Side-chain preferences of a minibinder against an SMI1/KNR4 family protein

The target, an SMI1/KNR4 family protein from unclassified Prevotellaceae or possibly one domain of it, has the sequence: MISLDRINKLKENGWWYDTPSEEYISALRELGIDPNSAIGQFYIHAEDGPTFTSKGVVLYHICWFLLFSTYELDMLRASDGLGLPKEFIPLDSFEGEVGFFYNKQTEEVFQFSLNRSTENTTQLAIIAKWDTFNLFLDWYL

The starting design, a helical minibinder of 77 residues, has the sequence: SAYERFLESLRELEENASEESLAEFFRRRSEFILYAFKNLPPEEYDYYRRRYFTSPFLARISQYGRRLRRRGRFRRR

Folding the sequences together gives this model.
């Protein structure tokens, strides 16, 4: 669940809708995300177009991208291009070879950076880690 | 080519912003990013990355979606 303090910040940004999106609930289920989890509650209630922008950081609305664009290509890059396990899903478009990923199994959020200087070797560095999506939101908002 | 389709989608978005042209733009961008990441030499990929795969570029594009939402033209279908 998202705390009341975090909901208030989302309302201050003008992103919050009291009625959850049934369409985005269906998208979360397709992604294997519990709509009652913190991340689930964020995406079914919050929207600011296809993306969110806060503190110079642009995040996808992942449900919109799944339904209306090509989130599967972002997931394919995560698995095939970056070598991440299937439980990791991207939260952004990996701009500048740095991006945020949610682990569906542990509920952790990671910021990874890519180094492609060596031949065919992909190495990800952990730039930051949040133990929960709620902690990530505290940082992002 | 993936690059040419991406550029066409950007032009269309800039000329006629809509939820459809935004979706098409992001589709062609993702296709181009994936192609470039998988197939181009590092220095050629880096050329496109510095121009089109940056936070300032994406932030600029995001304004189209935000404007549509403020006008009531970007809501769930």
């Amino acid at each position: 669940m998202i705390s009341l303090d975090r909901i208030n910040k989302l309302k201050e940004n003008g992103w919050w809708y009291d009625t959850p999106s049934e369409e985005y609930i269906s998208a979360l289920r397709e992604l294997g995300i519990d709509p009652n989890s913190a991340i689930g509650q964020f995406y079914i209630h919050a929207e600011d177009g296809p993306t969110f922008t806060s503190k110079g950081v642009v995040l996808y609305h992942i449900c919109w991208f799944l339904l209306f664009s090509t989130y599967e290509l972002d997931m394919l890059r995560a698995s095939d291009g970056l070598g991440l396990p299937k439980e990791f899903i991207p939260l952004d478009s990996f701009e500048g070879e740095v991006g945020f990923f949610y682990n569906k199994q542990t509920e952790e959020v990671f910021q990874f950076s890519l180094n492609r200087s060596t031949e065919n070797t992909t190495q990800l560095a952990i730039i930051a880690k949040w133990d929960t999506f709620n902690l990530f939101l505290d940082w992002y908002l | 080519s993936a690059y040419e389709r991406f550029l066409e989608s950007l032009r269309e978005l800039e000329e006629n912003a809509s939820e459809e042209s935004l979706a098409e733009f992001f589709r062609r961008r993702s296709e181009f990013i994936l192609y470039a990441f998988k197939n181009l030499p590092p220095e050629e990929y880096d050329y496109y990355r510095r121009r089109y795969f940056t936070s300032p570029f994406l932030a600029r594009i995001s304004q189209y979606g935000r404007r549509l939402r403020r006008r009531g033209r970007f809501r769930r279908r």

The site on the target includes a nonpolar patch of P50, W64 and F65, a helical surface bearing L73 and R77, and acidic loops around E47 and E95. The binder lays helix 2 across the patch and the helical surface, runs helix 4 past target V58 and D48, and extends its C-terminal tail toward target Y17 and S21. Every structure and binding effect described here comes from computation, and none has been measured. Each candidate derives from the parent sequence, the best design at that point.

(1) S30→N + I33→E + R75→F is flagged as leaving predicted affinity about unchanged. Binder N30 keeps the hydrogen bond to target T70 and adds one to D74, while binder E33 turns a nonpolar contact with target R77 into a salt bridge. Binder position 75 leaves target Y17 for E23, Y24 and F68. Binder R29 now lies near the like charge of target R77, which may offset the new bonds. The starting design remains the parent sequence.

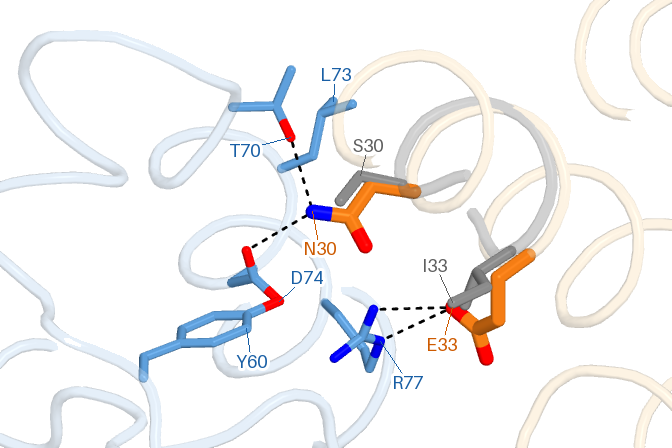
S30→N + I33→E near target T70, L73, D74 and R77, with old side chains gray, new ones orange and target residues blue. In every panel, a dashed line is a polar contact in that particular model; a bond that most other predictions lack is treated as absent in the text.

(2) If P56→R + A59→P is introduced, the predicted result is a severe impairment of binding. Binder position 56 has no lasting partner before or after. Binder P59 sits closer against target V58 than alanine does, while binder I33 loses target R77. These small shifts hardly explain the result, but a new proline within helix 4 could distort its backbone. The pair is discarded.

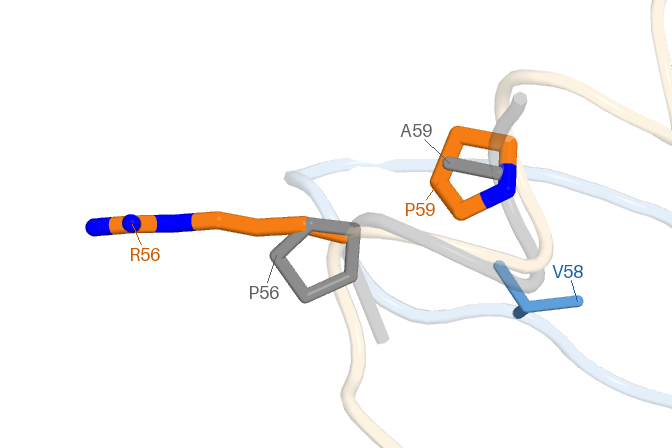
P56→R + A59→P with target V58.

(3) F26→V + F37→Q is evaluated next, and the computed verdict is a large loss. In the parent sequence, binder F26 rests on target P50, W64 and F65, and binder F37 on target G81 and L114. The candidate cannot be placed reliably on the target and is dropped. Valine may be too small and glutamine too polar for these surfaces, though their effects cannot be separated.

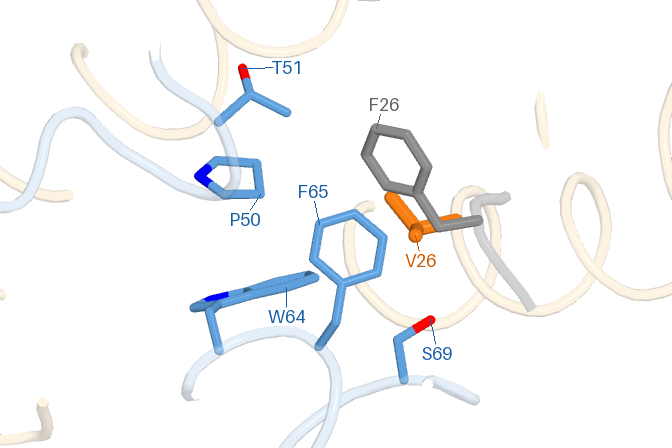
F26→V with target P50, W64 and F65.

(4) I33→H is predicted to be favorable for binding. The binder's isoleucine lies against target R77, whereas histidine only grazes target R77, S93 and F94. A polar ring may suit this mixed environment, but the contacts offer no clear reason for the gain. The substitution is carried into the parent sequence.

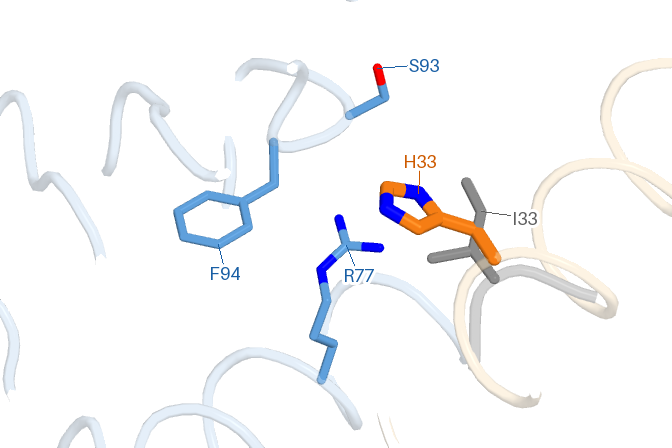
I33→H with target R77, S93 and F94.

(5) The R66→I variant is expected to bind the target about as well as the parent sequence. Binder R66 touches target D48 and hydrogen-bonds to T53, and isoleucine keeps only the D48 contact. The arginine's charge and hydrogen bond therefore seem to add little net benefit. The substitution is not retained.

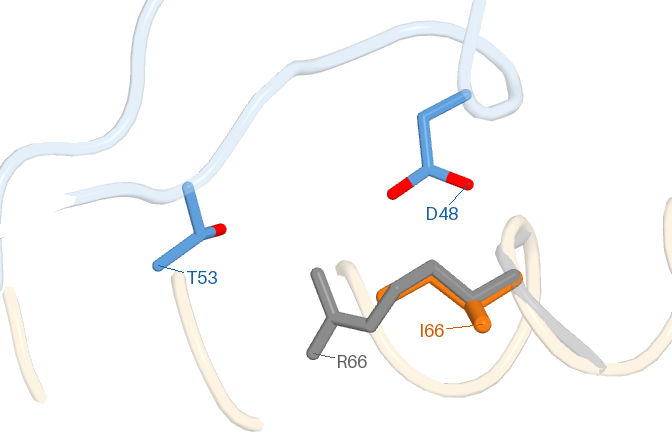
R66→I with target D48 and T53.

(6) F37→Y + T54→K is flagged for a large predicted loss of affinity. Binder Y37 gains a hydrogen bond to the backbone of target G81 but gives up L114 and R116. Binder position 54 loses its backbone hydrogen bond to target E95. At target E97, a salt bridge from binder R49 appears as the contact from binder Y45 disappears. The new polar bonds apparently fail to compensate, and either substitution could be responsible. Neither is kept.

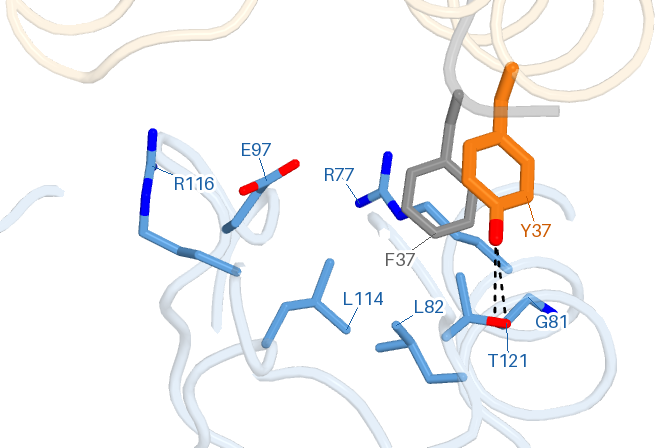
F37→Y with target G81, L114 and R116.

(7) If G65→H is introduced, modelled binding is strongly impaired. Binder G65 just skims target G49 and P50. Histidine presses against target D48, G49 and P50 and hydrogen-bonds to the G49 backbone, while binder R69 loses its close fit against target D48. Despite the added contacts, the ring probably crowds a place where glycine lets helix 4 approach the target loop. Glycine stays.

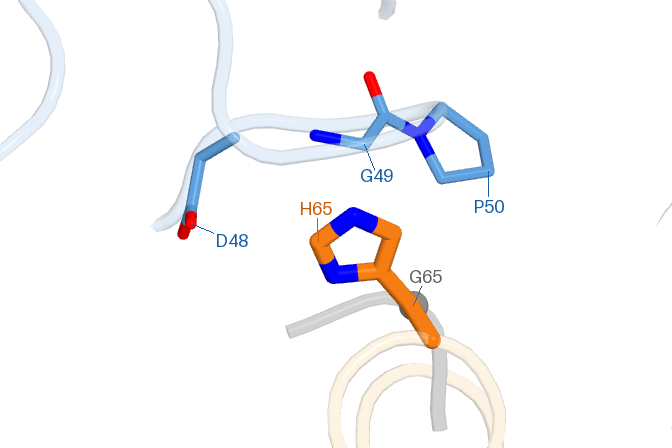
G65→H with target D48, G49 and P50.

(8) For L22→F + L34→Q + R66→L, the computed verdict is a large loss, and no dependable bound arrangement emerges. In the parent sequence, binder L22 meets target P50, binder L34 meets target L73 and R77, and binder R66 meets target D48 and T53. Since position 66 tolerates isoleucine, added bulk at 22 or polarity at 34 is the likelier cause, although neither is isolated. The candidate is set aside.

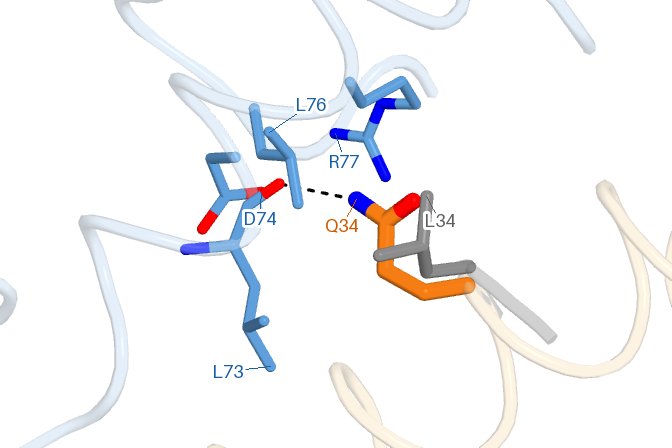
L34→Q with target L73, L76 and R77.

(9) R76→F is predicted to be neutral for binding. Binder R76 forms a salt bridge with target E47 and hydrogen bonds to the backbone of T19 and I44. Phenylalanine forfeits these but still lies against target Y17, S21 and E47, and also reaches Y24. Aromatic contact plausibly makes up for the lost polar bonds. The parent sequence is unchanged.

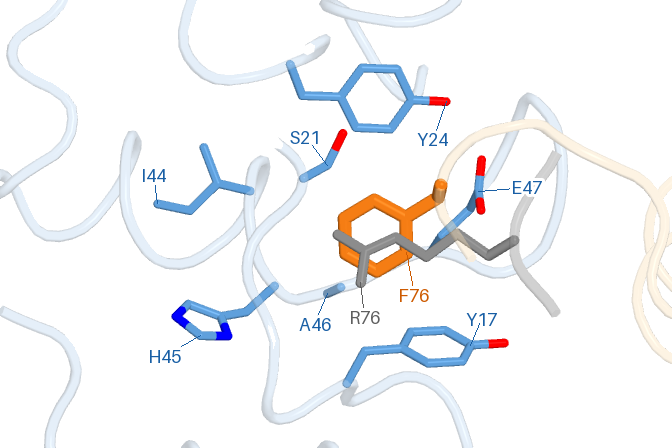
R76→F with target Y17, S21, Y24 and E47.

(10) The S55→R + L58→M variant is expected to bind the target better. Binder position 55 remains peripheral, with arginine brushing target G56, V57, E95 and Q111, and binder M58 covers target V58 and E95 as leucine does. Binder S62 switches its hydrogen bond from target T51 to T53, and binder R49 leaves target G96. Positive charge near an acidic loop or a more flexible side chain at 58 may help, but the credit cannot be divided. Both enter the parent sequence.

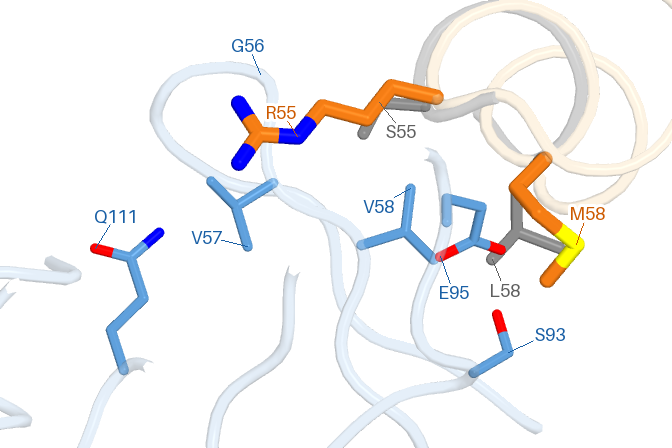
S55→R + L58→M with target G56, V57, V58, E95 and Q111.

(11) R27→K + A59→L + R69→K is flagged for a predicted gain in affinity. Binder K27 keeps target S69 and T70 but drops a hydrogen bond to the F68 backbone. Binder L59 settles on target G56 and V58, where alanine scarcely reaches V58. Binder K69 preserves the salt bridge to target D48 and the bond to the G14 backbone, exchanging Y17 for the E47 backbone. Elsewhere, binder S30 bonds to target D74 and binder R75 meets target W64. Fuller nonpolar contact at 59 is one possible explanation, untested alone. All three are carried forward.

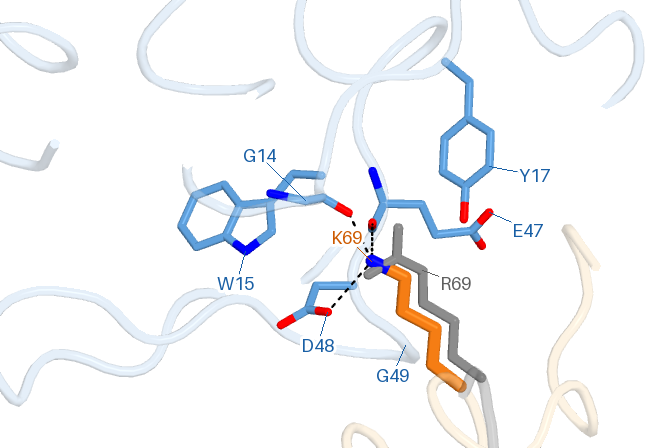
R69→K with target G14, Y17, E47 and D48.

(12) If L34→D + R76→F is introduced, predicted binding falls sharply. Binder L34 lies on target L76 and R77, whereas aspartate holds no stable contact. Binder F76 again lacks the arginine's polar bonds, and binder S30, E31 and S62 lose target D74, L73 and T53, respectively. Because R76→F alone is neutral in an earlier parent sequence, suspicion falls on position 34, where a short, charged side chain replaces a nonpolar one. The pair is rejected.

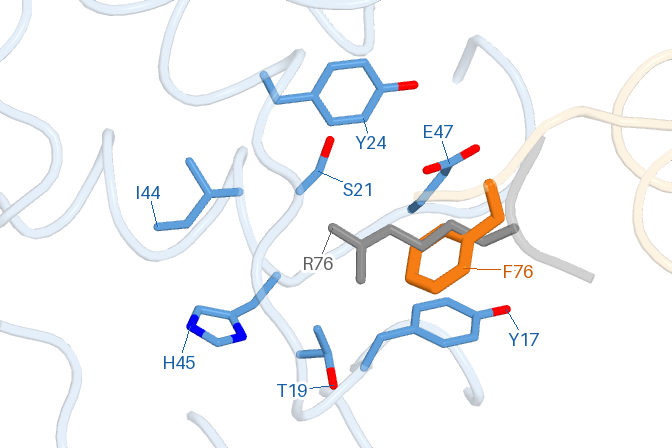
R76→F with target Y17, T19, S21, I44 and E47.

(13) P42→Y + R75→L receives a computed verdict of neutral. Binder Y42 reaches target R116 from a previously unengaged position. Binder L75 gives up the salt bridge to target E23 and the contacts with W64 and F68, and merely grazes E47. Either those tail interactions are dispensable or new contacts balance them, including that of binder F37 with target L82. The parent sequence stands.

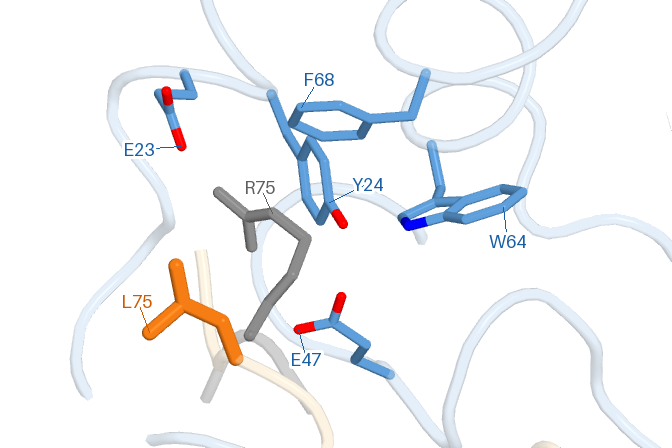
R75→L with target E23, E47, W64 and F68.

(14) F26→Y is neutral for modelled binding. The binder's tyrosine occupies the same patch of target P50, W64 and F65, with small gains and losses elsewhere in the interface. The patch appears to accept either aromatic ring, and the added hydroxyl brings no evident advantage. Phenylalanine is retained.

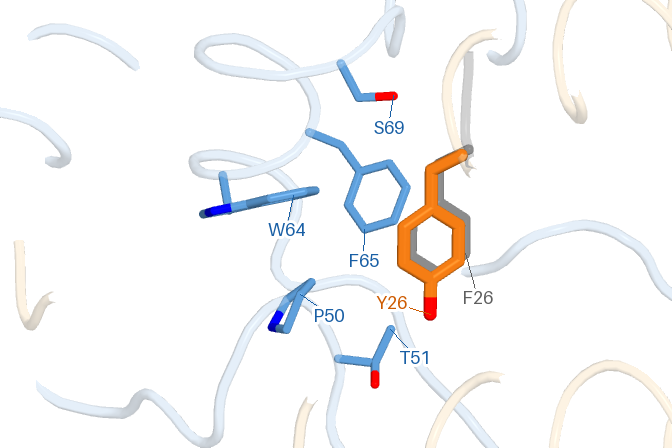
F26→Y with target P50, W64 and F65.

(15) The E19→D + R29→Y + Y45→E variant is expected to bind the target far worse, and its placement is too uncertain to assign contacts. In the parent sequence, binder E19 hydrogen-bonds to target W64, binder R29 lies near target R77, and binder Y45 lightly touches target E97 and R116. Shorter reach at 19, a bulky ring at 29 or repulsion between binder E45 and target E97 could each contribute. None is adopted.

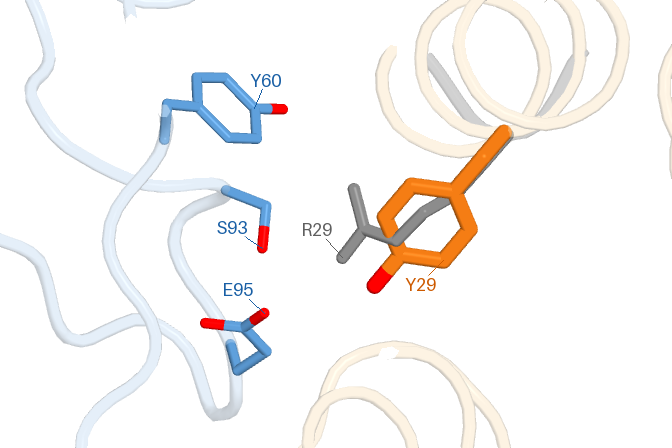
R29→Y, overlaid on the pose of the parent sequence, with target Y60, S93 and E95.

(16) F37→Y + M58→G + F74→K is flagged for a steep drop in predicted affinity. Binder Y37 bonds to the backbone of target G81 and this time keeps L114. Binder G58 retains little contact with target V58 and E95, and binder K74 vacates the phenylalanine's seat on target E47, G49, P50 and W64. Binder R75 also loses target E23 and W64. Reduced nonpolar burial is a reasonable inference, without singling out one substitution. The candidate is discarded.

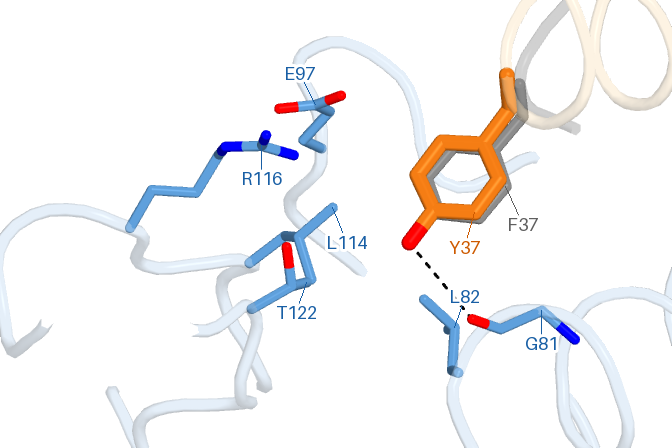
F37→Y with target G81, L82 and L114.

(17) If R29→P is introduced, the prediction is a severe impairment of binding, with no credible model of the complex. Removing binder R29 might relieve repulsion from target R77, but proline lacks the backbone amide hydrogen that a helix needs. It probably disrupts helix 2, which carries much of the interface, although a role for the arginine itself is not excluded. Arginine stays.

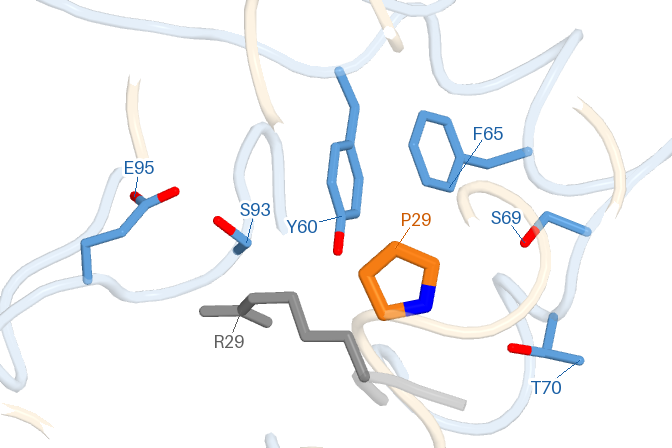
R29→P, overlaid on the pose of the parent sequence, with target Y60, F65, S93 and E95.

(18) For F26→Y + S30→M + M58→D, the computed verdict is neutral. Binder Y26 again keeps the aromatic contacts. Binder M30 trades a hydrogen bond to target D74 for broader contact across T70, L73, D74 and R77. Binder D58 stays against target V58 and E95 and hydrogen-bonds to S93, which may offset placing an acid beside a glutamate. Compensation among the substitutions is possible, and the parent sequence is kept.

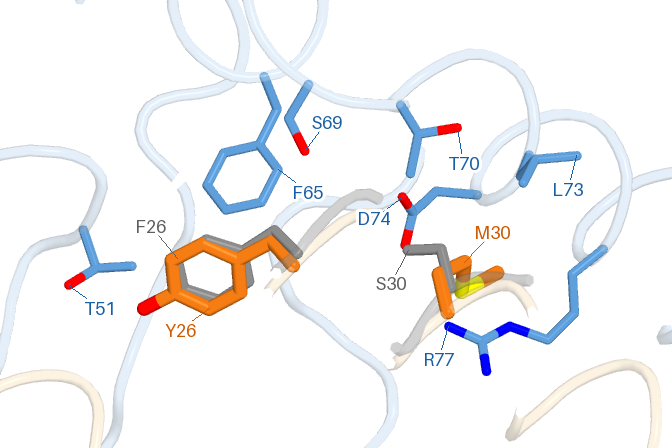
F26→Y + S30→M with target F65, T70, L73, D74 and R77.

(19) H33→V + R55→S is predicted to be neutral for binding. Binder V33 rests on target R77 in place of the histidine's glancing contacts, binder S55 only brushes target E95, and binder T54 regains its backbone hydrogen bond to that glutamate. Although H33 and R55 both come from improved candidates, they seem replaceable together in this background. The parent sequence does not change.

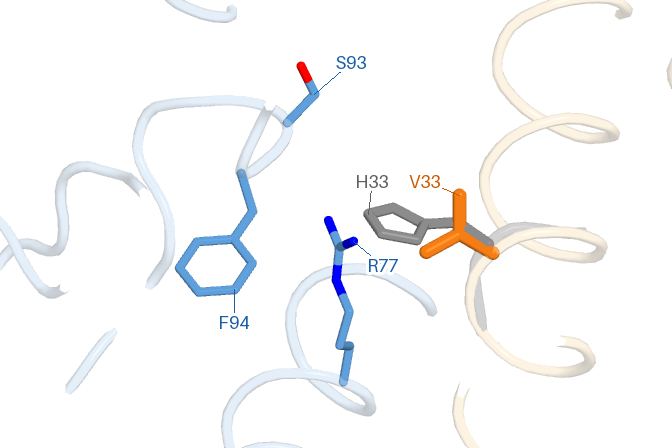
H33→V with target R77, S93 and F94.

The best design overall is candidate 11, which differs from the start by R27→K + I33→H + S55→R + L58→M + A59→L + R69→K. It is predicted to bind far better than the starting design, and its interface is modelled with confidence. Its sequence is: SAYERFLESLRELEENASEESLAEFFKRRSEFHLYAFKNLPPEEYDYYRRRYFTRPFMLRISQYGRRLKRRGRFRRR

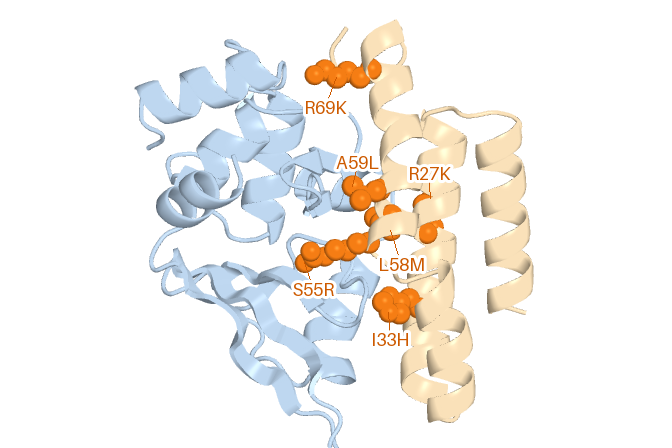
The final complex, with the target pale blue, the binder pale orange and side chains that differ from the start shown as orange spheres.

The predictions favor a binder that covers the target's nonpolar surfaces from an intact helix 2. Binder position 26 suits phenylalanine or tyrosine over target P50, W64 and F65, position 34 leucine against target L76 and R77, and position 37 phenylalanine against target G81 and L114. In the tail, binder F74 adds another ring at target P50 and W64. Candidates that make these side chains smaller or more polar fare much worse, F26→Y excepted, although each of those losses involves several substitutions.

Along helix 4, the predictions favor glycine at binder position 65, beside target G49 and P50. Leucine at 59 against target V58 and lysine at 69 against target D48 are supported as a group with lysine at 27, and methionine at 58 as a pair with arginine at 55. Histidine at 33 is the only substitution to improve predicted binding alone, yet it appears replaceable later. Binder positions 30, 58, 66, 75 and 76 accept quite different side chains in at least one background.

The changes to avoid, on this computed evidence, are proline within the contacting helices, bulk at binder position 65, and charged residues at the nonpolar positions 34 and 74. Extra hydrogen bonds or salt bridges do not reliably raise predicted affinity, and preserving the nonpolar fit appears to matter more.